# Reading a nanobody interface, swap by swap

The target is a DUF2158 domain-containing protein, possibly just one domain of it: MTDTTTDTIPATTFSPGDVVMVKSGGPAMTVTAIIADLATLVWFAEEEEVFRIEELPSVALIAVDFDEDDDDAEEPEAEEPEDD

The starting binder is a nanobody, numbered sequentially along its chain: QVKLEESGGGLVQAGGSLRLSCAASGSISGIRFMGWFRQAPGKEREFVADIDVYTDEPYYADSVKGRFTIYRDNYKNTVYLQMNSLKPEDTAVYYCNAFDLPEKIIYWGQGTQVTVSS

Here is the predicted structure of the unmutated complex.
């Protein structure tokens, strides 16, 4: 019986500075500390223009995709009006 | 109510060092972590380092591990960030912060500019 199968879930171990989100969805958040499997998380709530803090178990989190190229230089479709 | 006073920023050549300090005053009994985020032009504010003021456990972003050291003075209400082996990509405004976890409040300093020239 190999007990390594249970221990090989690698995404539940995060480092400070990592960007994560809740597995069920929600905003991207930055890990600032991890104490006893409880992560301290900070994110900017854009609609409210404030930073928020949360504490969540690391097992509820997943790394944000690497594809975070958020340059608004993608072709804006605002010049060609979409028919509403 | 917490006030944060930052100092120590400035201009330094690549490979050089700077030490930032941040002094907290006011109602600081609820503060659990003190540390820094930084923001470079055109980028989002990112975590740099913080320290648990109860245990002195430091936490670092991977990009600064081995180069930056965060520590507290014996007076307990001042935190220092020793930044060694500075690179141009460390150029940013560094914002001191303090987290009051029971109240879920973040206090921010006004920021200090660090500029690393090549």
């Amino acid at each position: 019986m190999t007990d390594t199968t249970t221990d090989t879930i690698p995404a539940t171990t995060f480092s400070p500075g990592d960007v994560v989100m809740v597995k069920s969805g929600g905003p991207a958040m930055t890990v600032t500390a991890i104490i006893a499997d409880l992560a301290t998380l900070v994110w900017f709530a854009e609609e409210e223009e404030v930073f928020r803090i949360e504490e969540l178990p690391s097992v509820a989190l997943i790394a944000v995709d690497f594809d975070e190229d958020d340059d608004d230089a993608e072709e804006p479709e605002a010049e060609e009006p979409e028919d509403d | 109510q917490v006030k944060l006073e930052e100092s120590g920023g400035g201009l330094v050549q690549a490979g050089g060092s700077l030490r930032l300090s941040c002094a907290a005053s006011g109602s600081i009994s609820g503060i659990r972590f003190m540390g820094w985020f930084r923001q470079a032009p055109g980028k989002e504010r990112e975590f740099v380092a913080d320290i648990d003021v109860y245990t002195d456990e430091p936490y670092y972003a991977d990009s600064v591990k081995g180069r930056f050291t965060i520590y507290r003075d014996n007076y307990k209400n001042t935190v220092y960030l020793q930044m060694n082996s500075l690179k141009p990509e460390d150029t940013a405004v560094y914002y001191c912060n303090a987290f009051d976890l029971p109240e879920k409040i973040i206090y921010w300093g006004q920021g200090t500019q660090v500029t690393v020239s090549s």

The target site consists mostly of strands, carrying G17, T30 to I35, T40, V42, F51 and I53 to E55, with P16 in a loop. It is largely nonpolar, with acidic residues at one end.

However plausible they seem, all structures and binding effects here are computed, not measured. Each trial is compared with the parent, the best design so far.

## 1. D50N and F99P

What happens with D50N in CDR2 and F99P in CDR3? Binding is predicted to stay about the same. N50 gains a hydrogen bond to target T32's backbone, and binder D62 no longer sits near the like-charged target D18. Proline keeps target I53 but loses T32 and V42, so gains and losses may cancel. The parent stays.

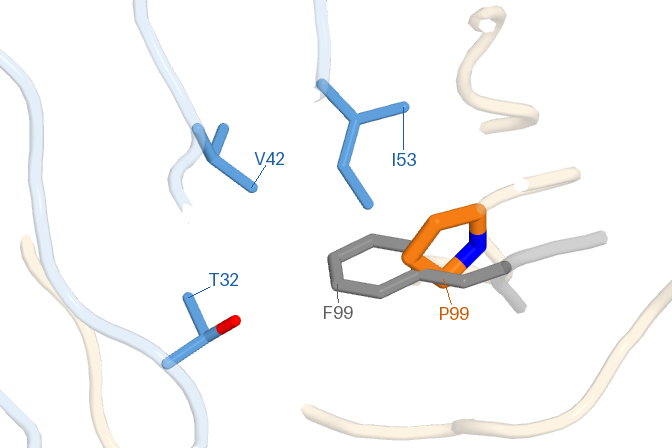
F99P beside target T32, V42 and I53, with the old side chain gray, the new one orange and target residues blue. Only one of the repeated predictions is pictured each time, with dashes for its possible hydrogen bonds; the text follows the consensus of the predictions, so the two can differ.

## 2. F33W and I106N

How about F33W in CDR1 with I106N in CDR3? The pair is predicted to weaken binding. In the parent, F33 rests on target A33, and I106 on target V42, F51 and I53. The variant cannot be placed reliably, and either swap could be responsible.

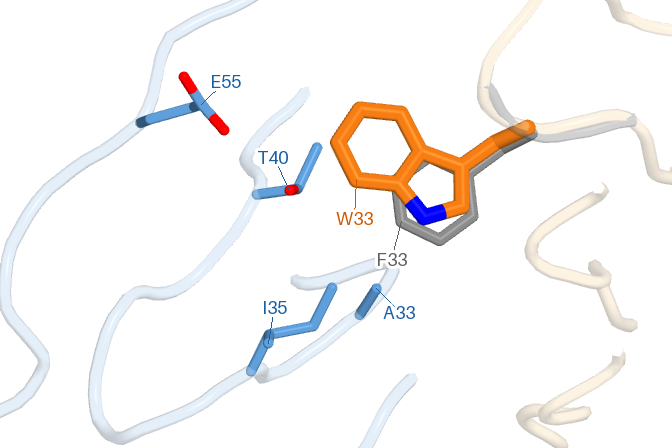
F33W overlaid on the parent's pose, with target A33, I35, T40 and E55.

## 3. F33W

And F33W alone? This too is expected to be a weaker binder. Its placement is uncertain, but the larger ring may not fit against target A33. Tryptophan suffices for a setback, leaving the effect of I106N unknown.

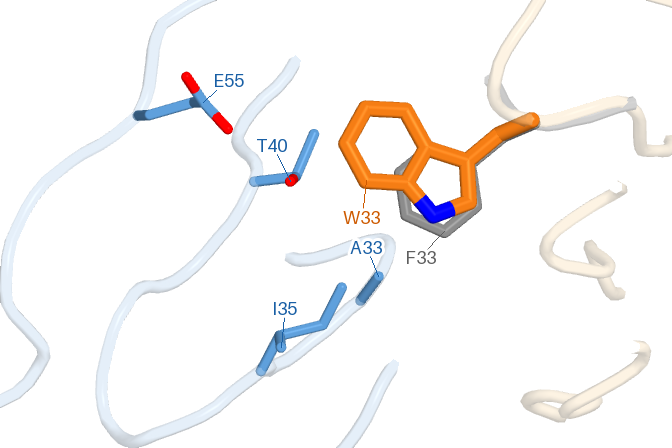
F33W alone on the parent's pose, near target A33, I35, T40 and E55.

## 4. D50Y

What does D50Y do? It is predicted to impair binding. Aspartate only grazes target T32, and the variant has no dependable pose. Perhaps there is too little room for a ring.

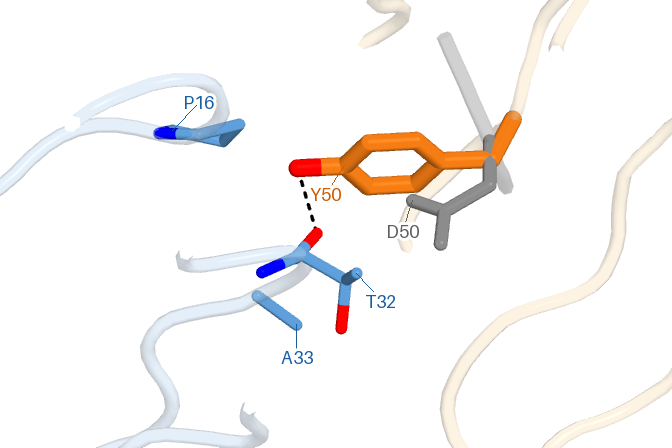
D50Y with target P16, T32 and A33.

## 5. D50E

What about D50E, the same charge on a longer chain? It is predicted to strengthen binding and becomes the parent. Glutamate still only brushes target T32, so direct contact explains little. Binder D62 loses its close approach to target D18, which may ease repulsion.

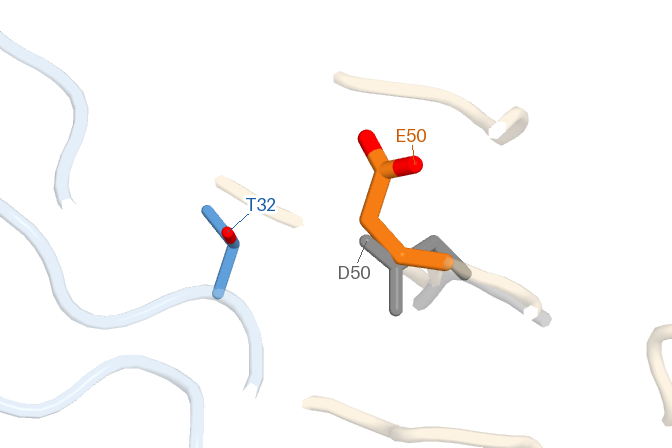
D50E beside target T32.

## 6. F33W and Y59E

How does F33W fare alongside Y59E in CDR2? We expect a much weaker binder. In this parent, F33 covers target A33, I35 and T40, while Y59 lies on target P16 and A33 and hydrogen-bonds to I34's backbone. No reliable pose emerges. A charge on that nonpolar patch may add to tryptophan's cost, though Y59E is not tested alone.

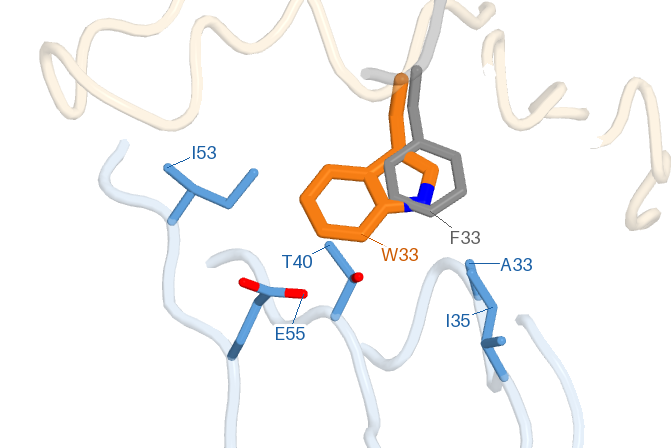
F33W superimposed on the parent's pose, with target A33, I35, T40, I53 and E55.

## 7. R32N and E50A

What follows from R32N in CDR1 together with E50A? They are predicted to weaken binding greatly. R32 merely skims target I35, as E50 does target T32, and the variant's position is uncertain. Such light contacts don't explain the loss, and we cannot separate the swaps.

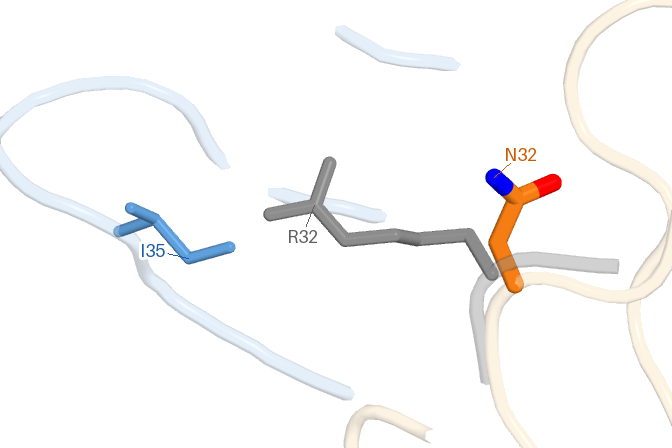
R32N near target I35.

## 8. I105V

Does trimming one carbon in CDR3 with I105V matter? It is predicted to impair binding. Both side chains scarcely reach target I53, but neighbouring binder K104 loses its packing against target E54. The effect may therefore pass through the loop.

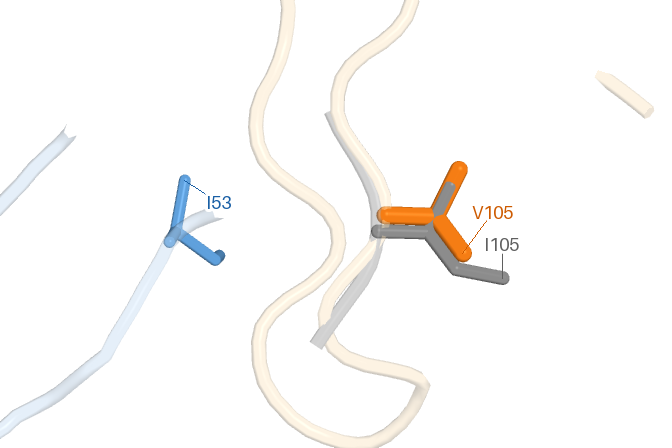
I105V beside target I53.

## 9. F33L and I106G

What if F33L is combined with I106G? The result is expected to be a weaker binder. Leucine keeps target A33, I35 and T40, whereas glycine gives up target V42, F51 and R52 and hardly meets I53. Binder R32 and E50 gain packing, but F99 and L101 lose some, and K104 loses its salt bridge to target E54. This suggests a loosened CDR3, although neither swap is isolated.

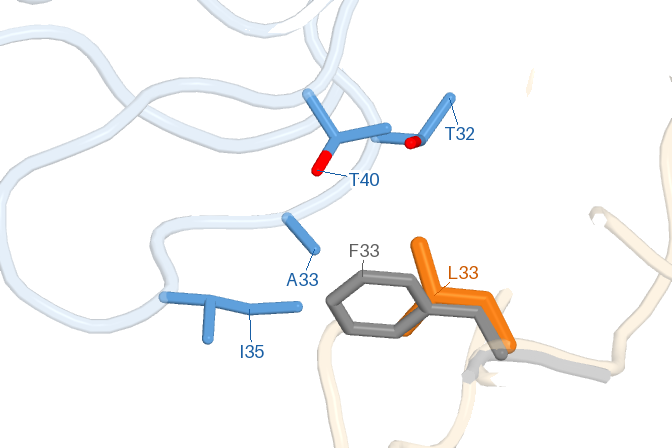
F33L with target T32, A33, I35 and T40.

## 10. D52N

What comes of removing a CDR2 charge with D52N? This is predicted to weaken binding sharply. D52 has only a glancing contact with target I35, and the variant finds no trustworthy pose. The contacts offer no explanation; aspartate might support the binder's own loop.

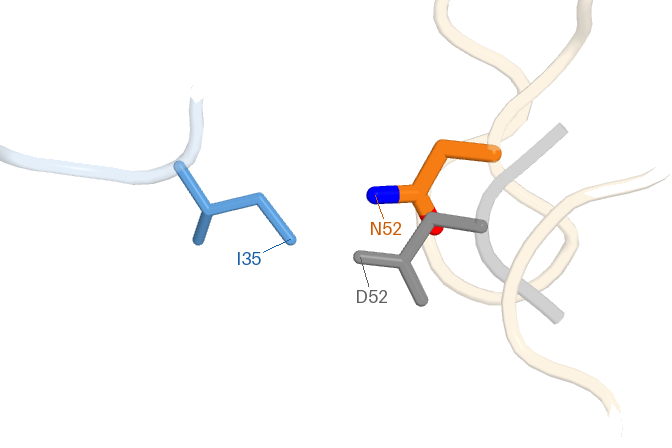
D52N near target I35.

## 11. Y59F

What if Y59F removes a hydroxyl? The swap is predicted to improve binding and is carried forward. Phenylalanine gives up the backbone hydrogen bond to target I34, keeps P16 and A33, and adds packing against I34 and I35. Binder K104 loses some contact with target E54. Wider nonpolar coverage apparently outweighs these losses.

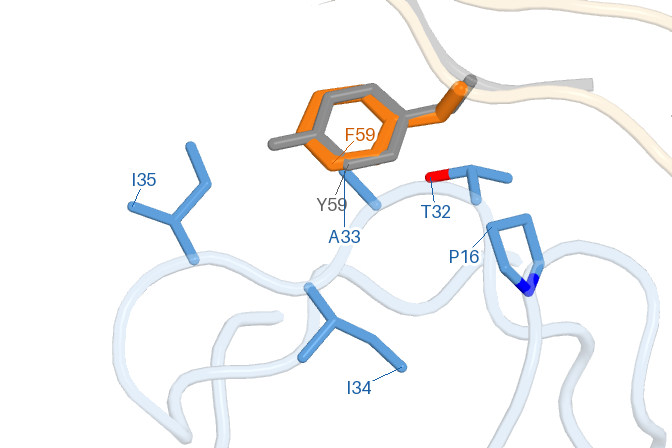
Y59F with target P16, T32, A33, I34 and I35.

## 12. L101I

Does moving a branch in CDR3 with L101I make a difference? Predicted binding is essentially unchanged. These similarly sized side chains both lie against target I53 and E55, and the parent keeps leucine.

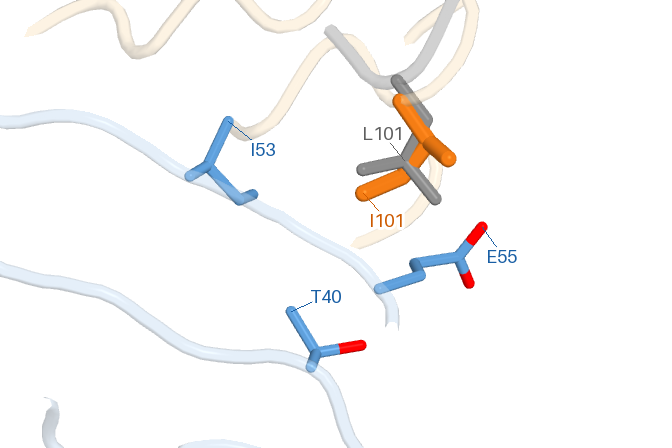
L101I with target T40, I53 and E55.

## 13. F99M and K104R

What do F99M and K104R do together in CDR3? They are expected to make a stronger binder, and both enter the parent. Methionine keeps target T32, V42 and I53 but loses T40. Arginine retains the contact with target I53 and the salt bridge to E54, and now also packs against E54. A flexible methionine or a broader charged group could help, but the credit belongs to the pair.

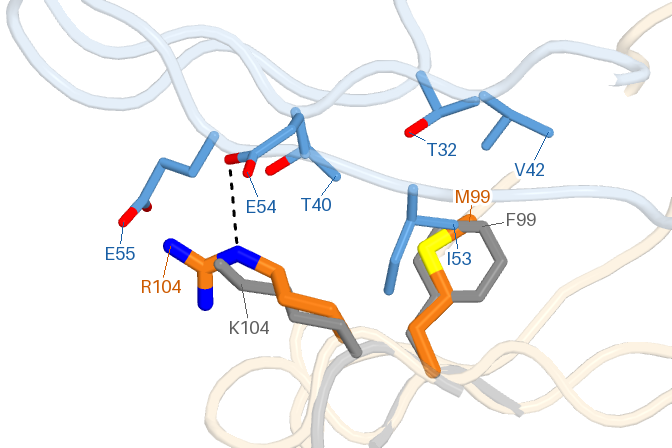
F99M and K104R with target T32, T40, V42, I53, E54 and E55.

## 14. F59Y

What if F59Y restores the hydroxyl? That is predicted to weaken binding. Tyrosine holds target P16 and A33 but loses I34 and I35, this time without a hydrogen bond in return. The patch again seems to prefer a wholly nonpolar ring.

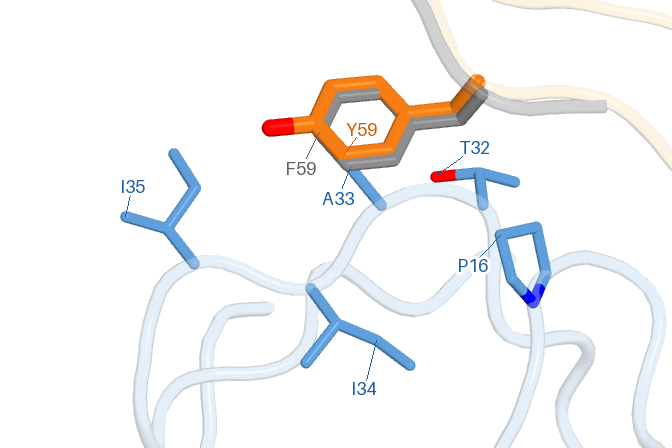
F59Y with target P16, T32, A33, I34 and I35.

## 15. F59I

How does an aliphatic side chain, F59I, compare? We expect a weaker binder. Isoleucine also keeps target P16 and A33 while losing I34 and I35. Being nonpolar is apparently not enough without the ring's reach.

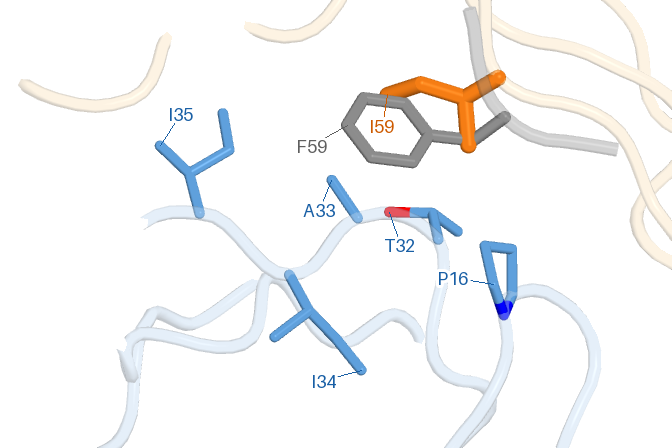
F59I with target P16, T32, A33, I34 and I35.

## 16. L101Y

What does a ring bring in L101Y? It is predicted to impair binding severely. Leucine touches only target E55 in this parent, while tyrosine adds I53 and a hydrogen bond to T40. These added contacts don't account for the outcome, though the extra bulk might strain CDR3.

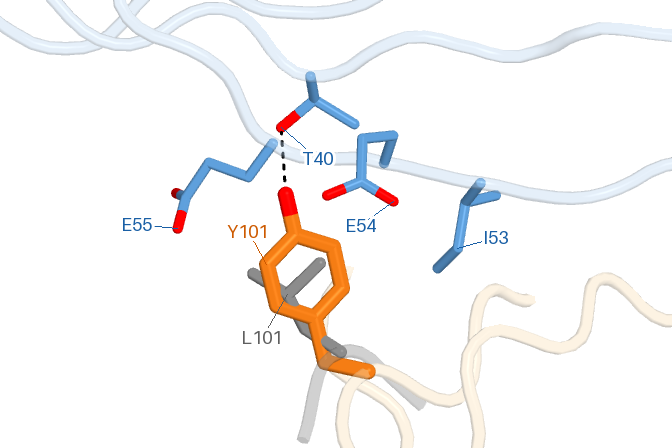
L101Y with target T40, I53, E54 and E55.

## 17. R104G

What happens when R104G removes the side chain? The variant is expected to be a far weaker binder. The salt bridge and packing with target E54 vanish, and contact with I53 becomes marginal, though binder L101 picks up I53. Lost charge pairing is a likely cause, and glycine may also loosen the loop.

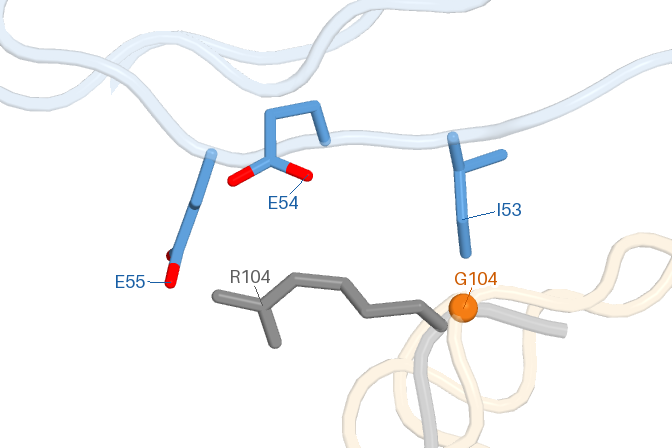
R104G with target I53, E54 and E55.

## 18. F33S

How does a small polar residue fare in F33S? It is predicted to weaken binding substantially. Phenylalanine covers target A33, I35 and T40, whereas serine makes no lasting contact. Binder L101 again gains target I53, which apparently cannot make up for the uncovered patch.

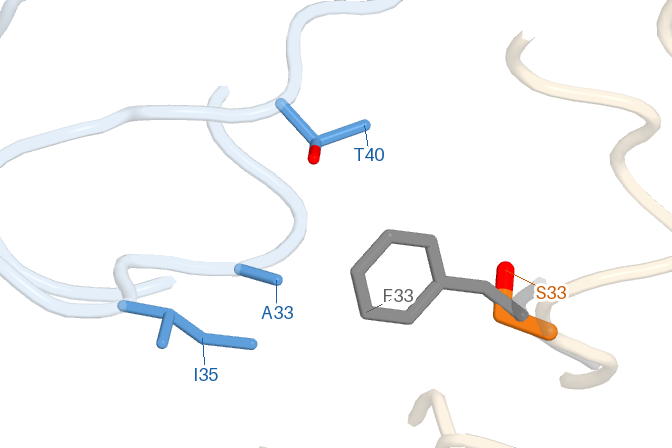
F33S with target A33, I35 and T40.

## What the target wants

The best design comes from trial 13 and carries D50E, Y59F, F99M and K104R. It has a confidently modelled interface and is predicted to bind far more strongly than the start.

Its sequence is: QVKLEESGGGLVQAGGSLRLSCAASGSISGIRFMGWFRQAPGKEREFVAEIDVYTDEPFYADSVKGRFTIYRDNYKNTVYLQMNSLKPEDTAVYYCNAMDLPERIIYWGQGTQVTVSS

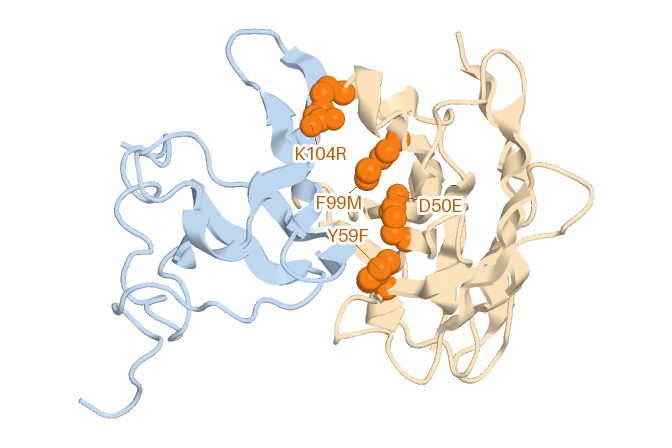
The final complex, with the target pale blue, the binder pale orange and side chains changed from the start as orange spheres.

The predictions favor close nonpolar coverage of the target's strands. Phenylalanine suits binder position 33, over target A33, I35 and T40, and position 59, over target P16 and A33 to I35. Binder M99 and I106 share target V42 and I53, while position 101 takes leucine or isoleucine beside target E55. Position 104 favors a long, positive side chain paired with target E54.

The framework contributes too, though no trial varies it. Binder F37 meets target T32 and V42, F47 meets P16, G17 and T32, and R45 and W108 both meet F51.

The predictions also favor keeping binder E50, D52 and I105, despite their faint contacts. They argue against tryptophan or serine at 33, tyrosine at 50 or 101, tyrosine or isoleucine at 59, and glycine at 104. Fit seems to matter more here than an extra hydrogen bond.